The target was a helicase helix-turn-helix domain-containing protein from Clostridiaceae, and the sequence used may represent just one of its domains.

Target sequence: MAGEKRKKVIIDNETRKVDEIAIDMLKNNIKIDEVSKEIEVSISTILGYVTDYIKEFGENGFNINLNDFYNEEEEETILKAINKVGYEKISLIKKELPDYIKYEAIRAVILKEFFKA

The binder was a 72-residue minibinder with three helices.

Starting design: SGEEELETYFEMFYIAVQILIAVKHAIKENGASPELERLLERVRQIIHTLMQIIKALIREIYGEEAVEEYEQ

Co-folded model of the target and the binder:
Amino acid sequence: MAGEKRKKVIIDNETRKVDEIAIDMLKNNIKIDEVSKEIEVSISTILGYVTDYIKEFGENGFNINLNDFYNEEEEETILKAINKVGYEKISLIKKELPDYIKYEAIRAVILKEFFKA
Amino acid sequence: SGEEELETYFEMFYIAVQILIAVKHAIKENGASPELERLLERVRQIIHTLMQIIKALIREIYGEEAVEEYEQ
């Protein structure tokens, strides 16, 4: 168990380097779909990086049209799932939702409603 | 070591992204040209190659599950 915990910490450090790069590109007004294409990281993961950035620094100002990732019906359904299981663990929210609701929709709703992005 | 090699590739990746940003800025300020477009494409190819190398090293050192976190 100790070896697995150390491995996860090392992986998180390498993931932080990718998140720093993605955040820098966004701050240079590169749109999230282009960031995703250029560095080959999913939009859902980049939205997660944005969430973590706001948690850590309390700063917003990213040029992301969050409403593009969901319609009103999907938003309502996601919010009901969040009310049931919270927003801390994205996989728990996904488990409560129909398969067609993608991770990026969940992350976009969380950013919009709980992080004022 | 594999981890030292990975760190070097991340440094190269970061530099390549800075060049990409600079090229995109030059296109915005001066308009596109065949030279700037060729440079942009070359930098994109370098970034693609670097990301493939980084993912391969992460997979070798930390396993397949570590790579999948980028793509979910």

The site ran along a helical face of the target, where hydrophobic I10, I11, V18, I21 and M25 lay among charged residues. It continued past the target's acidic E34 and E38 into the loop holding E40, V41 and S42. Binder helix 1 followed the helical face, helix 2 passed the acidic patch, and helix 3 reached the loop and the target's T45 beyond it.

All structures and changes in binding described here were computed, and none was checked by measurement. Each round edited the best design so far, called the working design, and was judged against it.

## Round 1: E3D

E3, at the start of binder helix 1, only grazed the target's I10. With E3D, predicted binding stayed about where it was. The aspartate kept the negative charge on a shorter side chain and made no steady contact, which suggested that the original touch had contributed little. The edit was not kept.

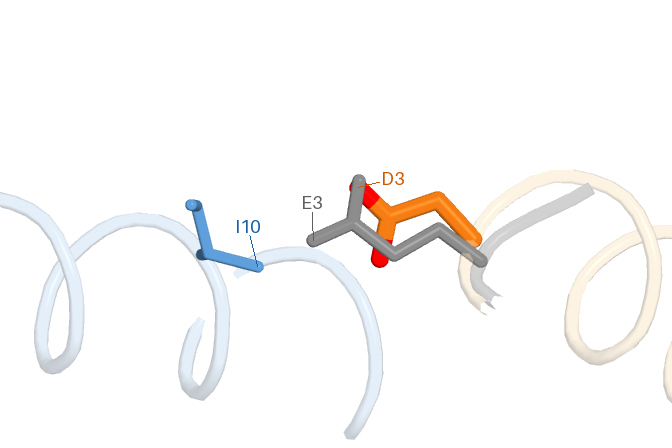
E3D beside the target's I10, with the old side chain gray, the new one orange and target residues blue, as in all the close-ups. Dashes in these pictures mark polar contacts in a single prediction; the text goes by what most predictions agree on, which may be fewer bonds.

## Round 2: A22N/M51K

A22 in binder helix 1 had no steady target contact, while M51 in helix 2 lightly touched the target's I39, E40 and V41. The A22N/M51K variant was predicted to lose affinity and was dropped. It could not be placed on the target with confidence. Lysine may have brought a charge too near two hydrophobic residues, or asparagine, a poorer helix former than alanine, may have weakened helix 1.

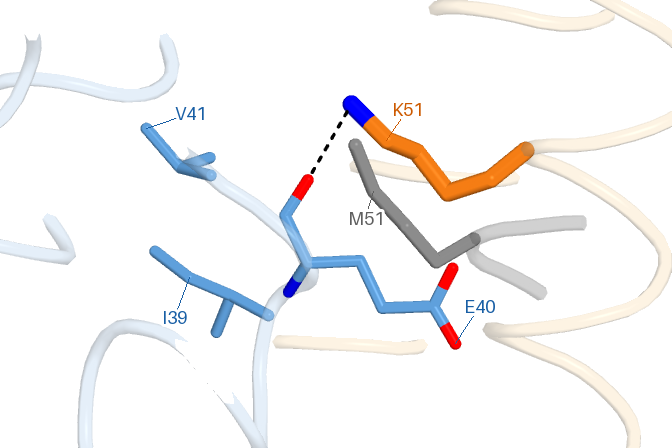
M51K with the target's I39, E40 and V41.

## Round 3: R44H/Q52Y

In binder helix 2, R44 packed against the target's E38 and formed a salt bridge with it, and Q52 hydrogen-bonded to the target's E40. The calculation indicated that R44H/Q52Y would probably compromise binding, and the pair was set aside. No reliable complex emerged. Two flexible polar side chains had become rings, which perhaps fitted the acidic patch less readily, although their effects could not be separated.

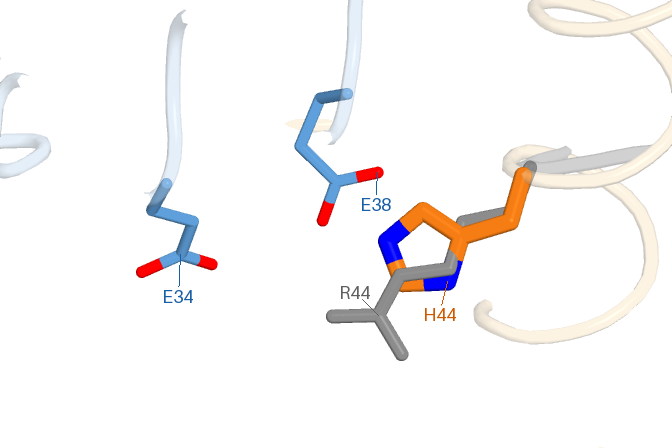
R44H, laid onto the earlier design's pose, with the target's E34 and E38.

## Round 4: L6M/R44W

L6 in binder helix 1 rested against the target's E14, and the binder's R44 paired with the target's E38. For L6M/R44W, predicted binding deteriorated sharply relative to the working design, which stayed in place. The variant's position was uncertain. Since methionine resembles leucine in size, the bulky tryptophan was the likelier cause, but neither edit was tried alone.

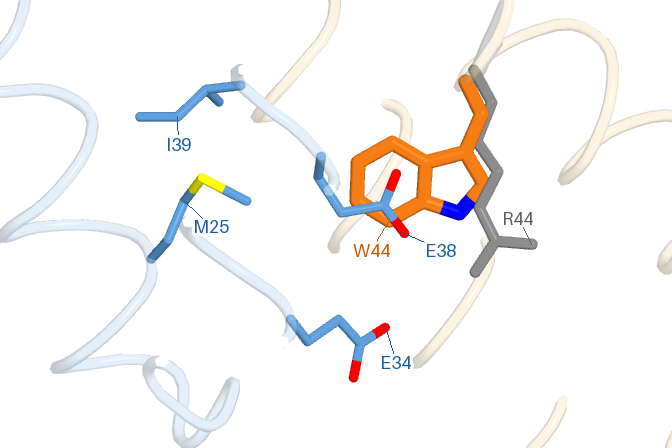
R44W, laid onto the earlier design's pose, with the target's M25, E34, E38 and I39.

## Round 5: H48E/Q52R

H48 and Q52, a turn apart in binder helix 2, both hydrogen-bonded to the target's E40, and H48 also packed against it. Predicted affinity after H48E/Q52R was reduced, so the edits were discarded. The model found no convincing binding arrangement. Glutamate at 48 would have replaced a hydrogen-bond donor with a negative charge facing another, a penalty that the neighboring arginine may have been unable to offset.

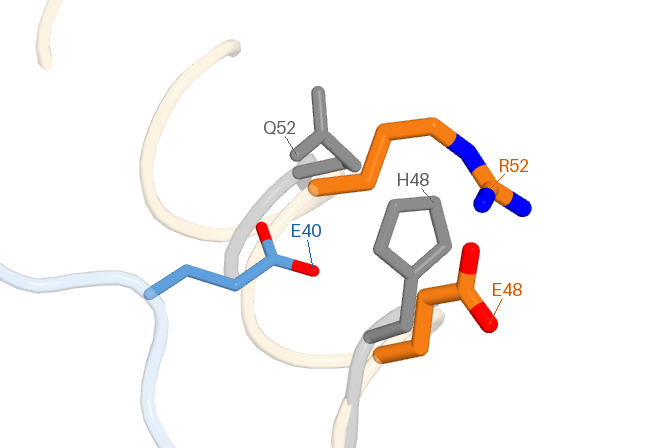
H48E/Q52R with the target's E40.

## Round 6: I47V/Y62S

I47 in binder helix 2 brushed the target's E38, and Y62, at the end of that helix, packed against the target's I10 and I11. With I47V/Y62S, the modelled complex seemed far more tightly bound, and this variant became the working design.

V47 still only brushed the target's E38, and S62 made no steady contact, so the contacts did not explain the gain. Both edits removed bulk, which may have let the helices settle more comfortably against the target. Neither could be credited individually.

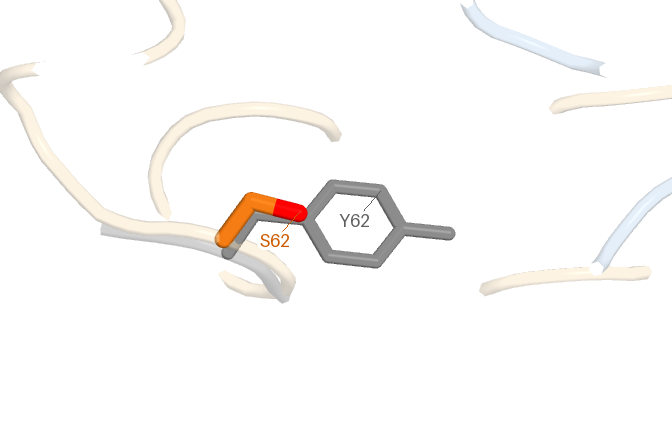
I47V/Y62S at position 62, with the old binder laid onto the new pose and no target residue close enough to draw.

## Round 7: R44L

The binder's R44 still packed against the target's E38 and made a salt bridge with it. Making R44L raised predicted binding, and the edit was carried forward.

Leucine kept the packing without the charge. The binder's H48 lost its hydrogen bond to the target's E40 and gained one to the backbone of K37. The binder's K24 stopped packing against the target's E38, while its E3 and E7 gained packing on the target's K7 and E14, respectively.

An exposed salt bridge can be worth little, because both charges must give up some water to form it. Leucine, which favors helices, probably covered the glutamate's hydrocarbon stem at lower cost. The losses in pairs containing histidine or tryptophan here were compatible with a preference for an aliphatic shape.

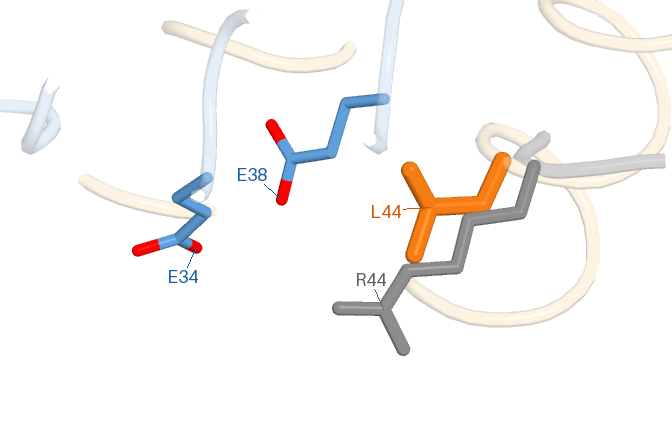
R44L with the target's E34 and E38.

## Round 8: E71H

E71 in binder helix 3 made only glancing contact with the target's S42. The E71H variant was expected to lose affinity and was not adopted. Histidine skimmed the target's E40, S42 and T45, while the binder's distant E7 lost its packing on the target's I10. Extra light touches evidently brought no benefit, but the cause of the decline was unclear.

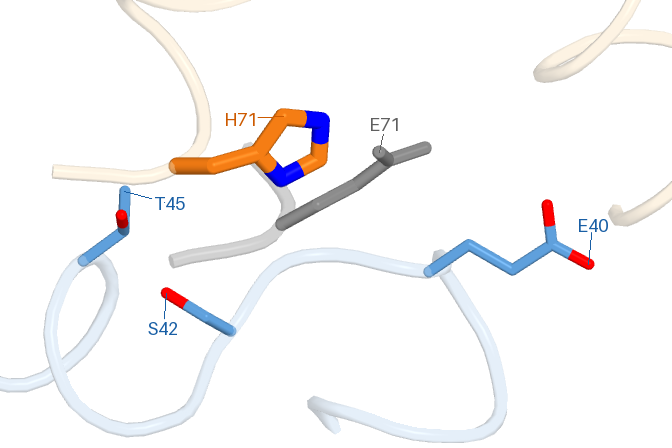
E71H with the target's E40, S42 and T45.

## Round 9: I21R/K55R

I21 in binder helix 1 packed against the target's M25 and N28. K55 in helix 2 lay against the target's E40 and hydrogen-bonded to its backbone. According to the prediction, I21R/K55R would severely compromise binding, and the working design was retained.

The binder moved to a different pose. Its R21 formed a salt bridge with the target's E76 and packed against L79, and its R55 grazed the target's E88. Putting a long, charged side chain into a hydrophobic contact probably disfavored the original site, although the milder K55R may have contributed.

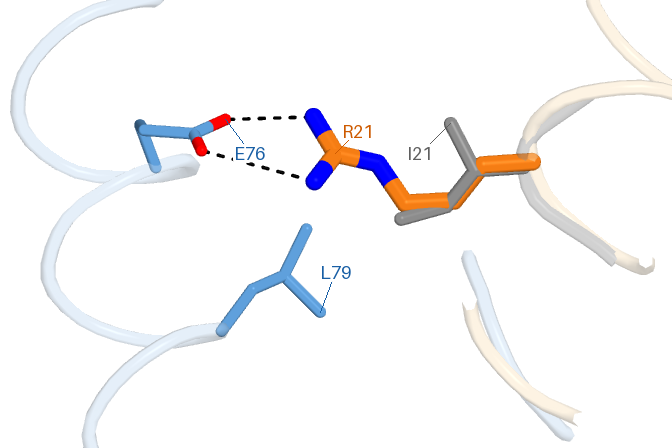
I21R with the target's E76 and L79, the old binder laid onto the new pose.

## Round 10: E7R

E7 in binder helix 1 packed against the target's I10 and E14, bringing two negative charges close together. For E7R, computed binding deteriorated greatly, and the glutamate stayed.

Arginine formed no salt bridge or other steady contact. The binder also lost packing between its I21 and the target's M25, and between its H48 and the target's E38. The glutamate's fit apparently mattered more than the repulsion, so a nearby like charge was a poor guide to what needed changing.

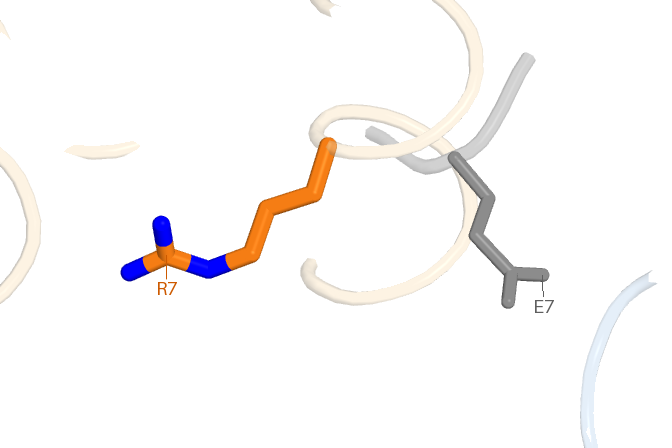
E7R, with the old binder laid onto the new pose and no target residue close enough to draw.

## Round 11: F10I/I53R

F10 in binder helix 1 packed against the target's E14 and V18, whereas I53 in helix 2 had no steady target contact. Predicted affinity after F10I/I53R improved, and both edits joined the working design.

The new isoleucine packed against the target's E14 and K17, while R53 stayed clear of the interface. The binder's E3 and L6 gained packing on the target's I11, and its I58 on the target's T15, although its E7 left the target's I10. A smaller residue at 10 may have let the surrounding surfaces close up. Arginine might instead have helped by making the binder's exterior more polar.

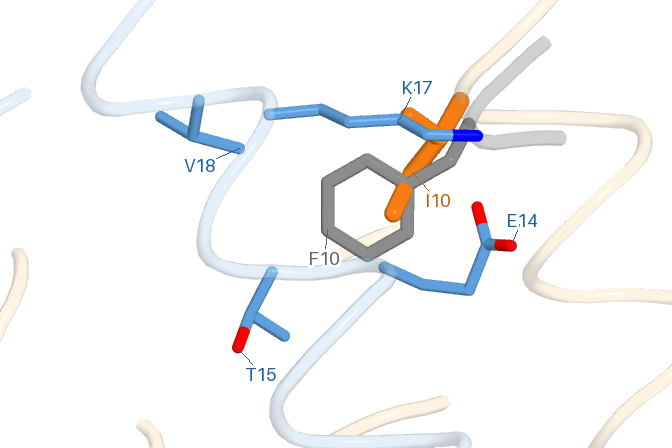
F10I with the target's E14, T15, K17 and V18.

## Round 12: M51F/Y70E

M51 in binder helix 2 lightly touched the target's I39, E40 and V41. Y70 in helix 3 packed against the target's V18 and V41 and shared a backbone hydrogen bond with S42. With M51F/Y70E, the complex seemed much more loosely bound in the calculation, and the pair was rejected.

No dependable pose was found. Glutamate could in principle keep a backbone bond, but would cover two valines poorly. Crowding by phenylalanine at 51 was another possible cause.

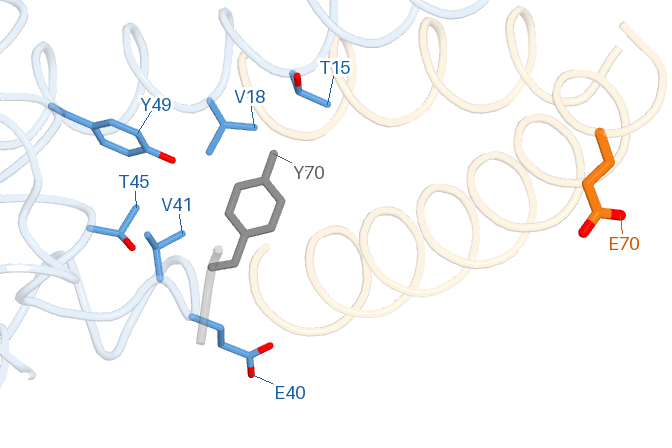
Y70E, laid onto the earlier design's pose, with target residues including V18, E40 and V41.

## Round 13: F13H/H48Y

F13 in binder helix 1 packed against the target's I21 and I39. H48 in helix 2 lay against the target's E38 and E40 and hydrogen-bonded to the backbone of K37 and E38. Making F13H/H48Y sent predicted binding down steeply, and neither edit was kept.

The binder's placement became uncertain. A polar histidine probably suited the two isoleucines poorly, and tyrosine may have been too long to reproduce the bonds made at 48.

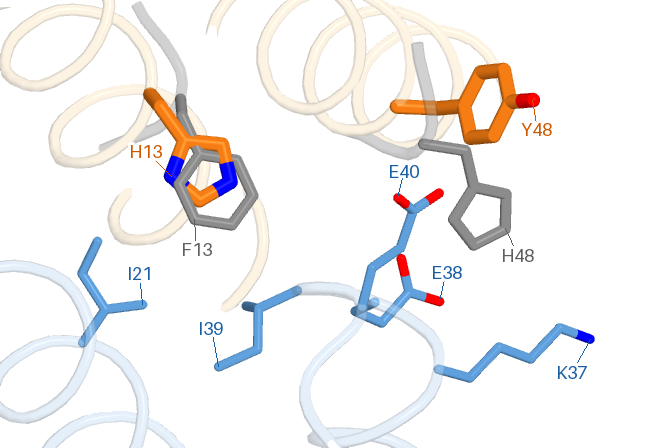
F13H/H48Y with the target's I21, K37, E38, I39 and E40.

## Round 14: L6W

L6 in binder helix 1 now packed against the target's I11. The L6W variant was predicted to lose affinity, so leucine remained. Tryptophan lay against the target's E14 instead, and the binder's E3 lost both its salt bridge with the target's K7 and its packing on K7 and I11. The large ring seemed to have pushed this end of the helix out of place.

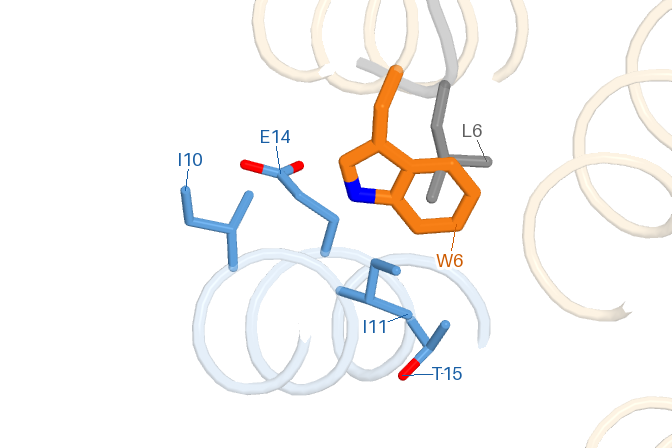
L6W with the target's I10, I11, E14 and T15.

## Round 15: E69K/Q72N

E69 in binder helix 3 and the terminal Q72 used their backbones to hydrogen-bond to the target's T45 and S42, respectively. The prediction was that E69K/Q72N would leave binding essentially untouched, and the working design stood.

K69 kept its bond despite the charge reversal, as a backbone contact often can. N72 only grazed the target's S42, S44 and Y103, suggesting that the terminal bond had added little.

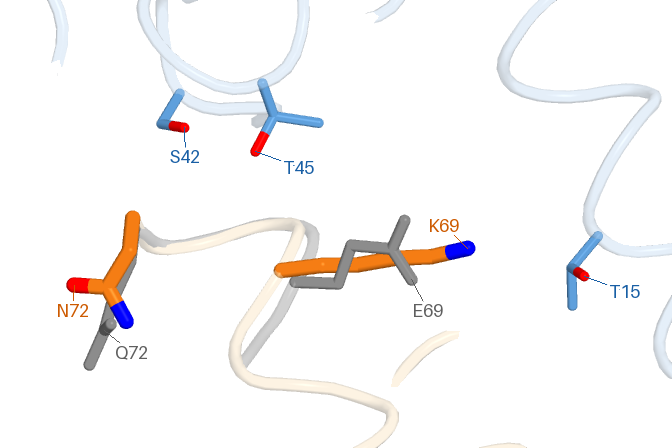
E69K/Q72N with the target's T15, S42 and T45.

## Round 16: E3F

The binder's E3 now packed against the target's K7 and I11 and formed a salt bridge with K7. For E3F, predicted binding deteriorated, and the edit was left out.

Phenylalanine packed against the target's I10 and I11. The binder's L6 shifted from the target's I11 to E14, while its I10 and F13 gained contact with the target's T15 and V18, respectively. This packing apparently failed to repay the lost charge pair. The neutral E3D result had come earlier, when the starting design had no such bridge to lose.

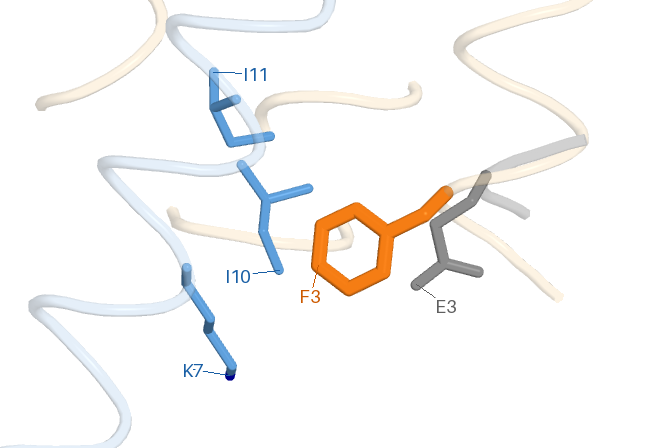
E3F with the target's K7, I10 and I11.

## Round 17: V17R/Y70E

V17 in binder helix 1 packed against the target's I21 and M25. The binder's Y70 covered the target's V18 and V41 and made a backbone bond with S42. Predicted affinity after V17R/Y70E was greatly reduced, and the variant was discarded.

It had no trustworthy pose, probably because both edits put charges against hydrophobic surfaces. Y70E had now appeared in two heavy losses, which cast suspicion on it without isolating its effect.

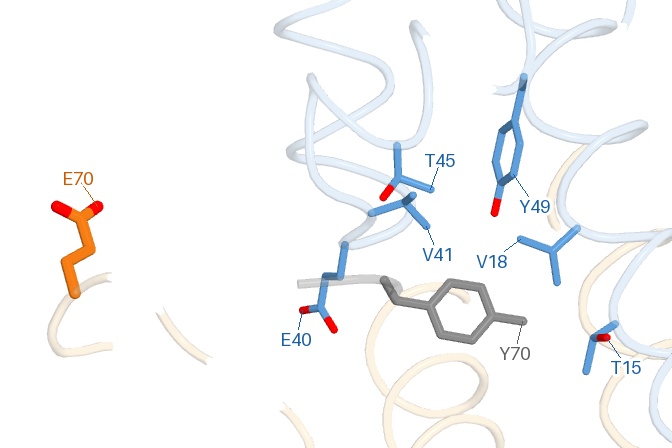
Y70E, laid onto the earlier design's pose, with target residues including V18, V41 and T45.

## What the target favored

The best design came from round 11 and carried F10I/R44L/I47V/I53R/Y62S. It was predicted to bind far better than the starting design, with a confidently modelled interface.

Final design: SGEEELETYIEMFYIAVQILIAVKHAIKENGASPELERLLERVLQIVHTLMQRIKALIREISGEEAVEEYEQ

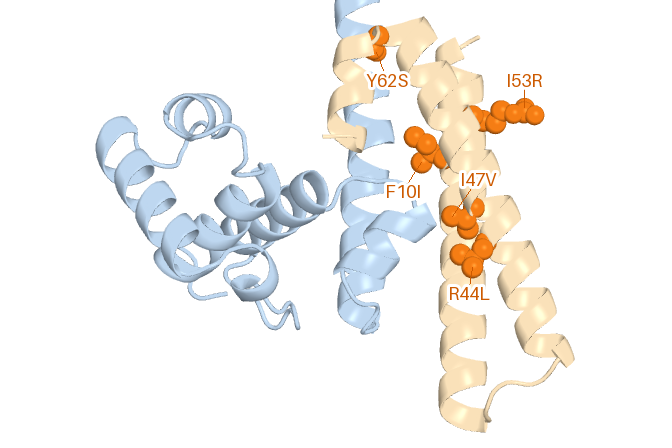
The final complex, with the target pale blue, the binder pale orange and side chains that differ from the start as orange spheres.

The predictions favored a hydrophobic center, with binder F13, V17 and I21 covering the target's I21, M25 and I39, and binder Y70 covering its V18 and V41. Around this, they favored modest aliphatic residues at binder positions 6, 10, 44 and 47 and a small one at 62, although only positions 6 and 44 were edited alone.

The preferred rim was polar. Binder E3 paired with the target's K7, E7 lay against its E14, and K24 paired with its E34 and E38. Binder H48, Q52 and K55 supplied hydrogen bonds along the target's K37 to E40 stretch.

The predictions argued against charged or polar replacements in the hydrophobic center, large rings at binder positions 3, 6 and 44, and arginine at 7, although the evidence for the center and for rings at 44 came from paired edits. On this acidic site, they favored a close fit over simply adding positive charge.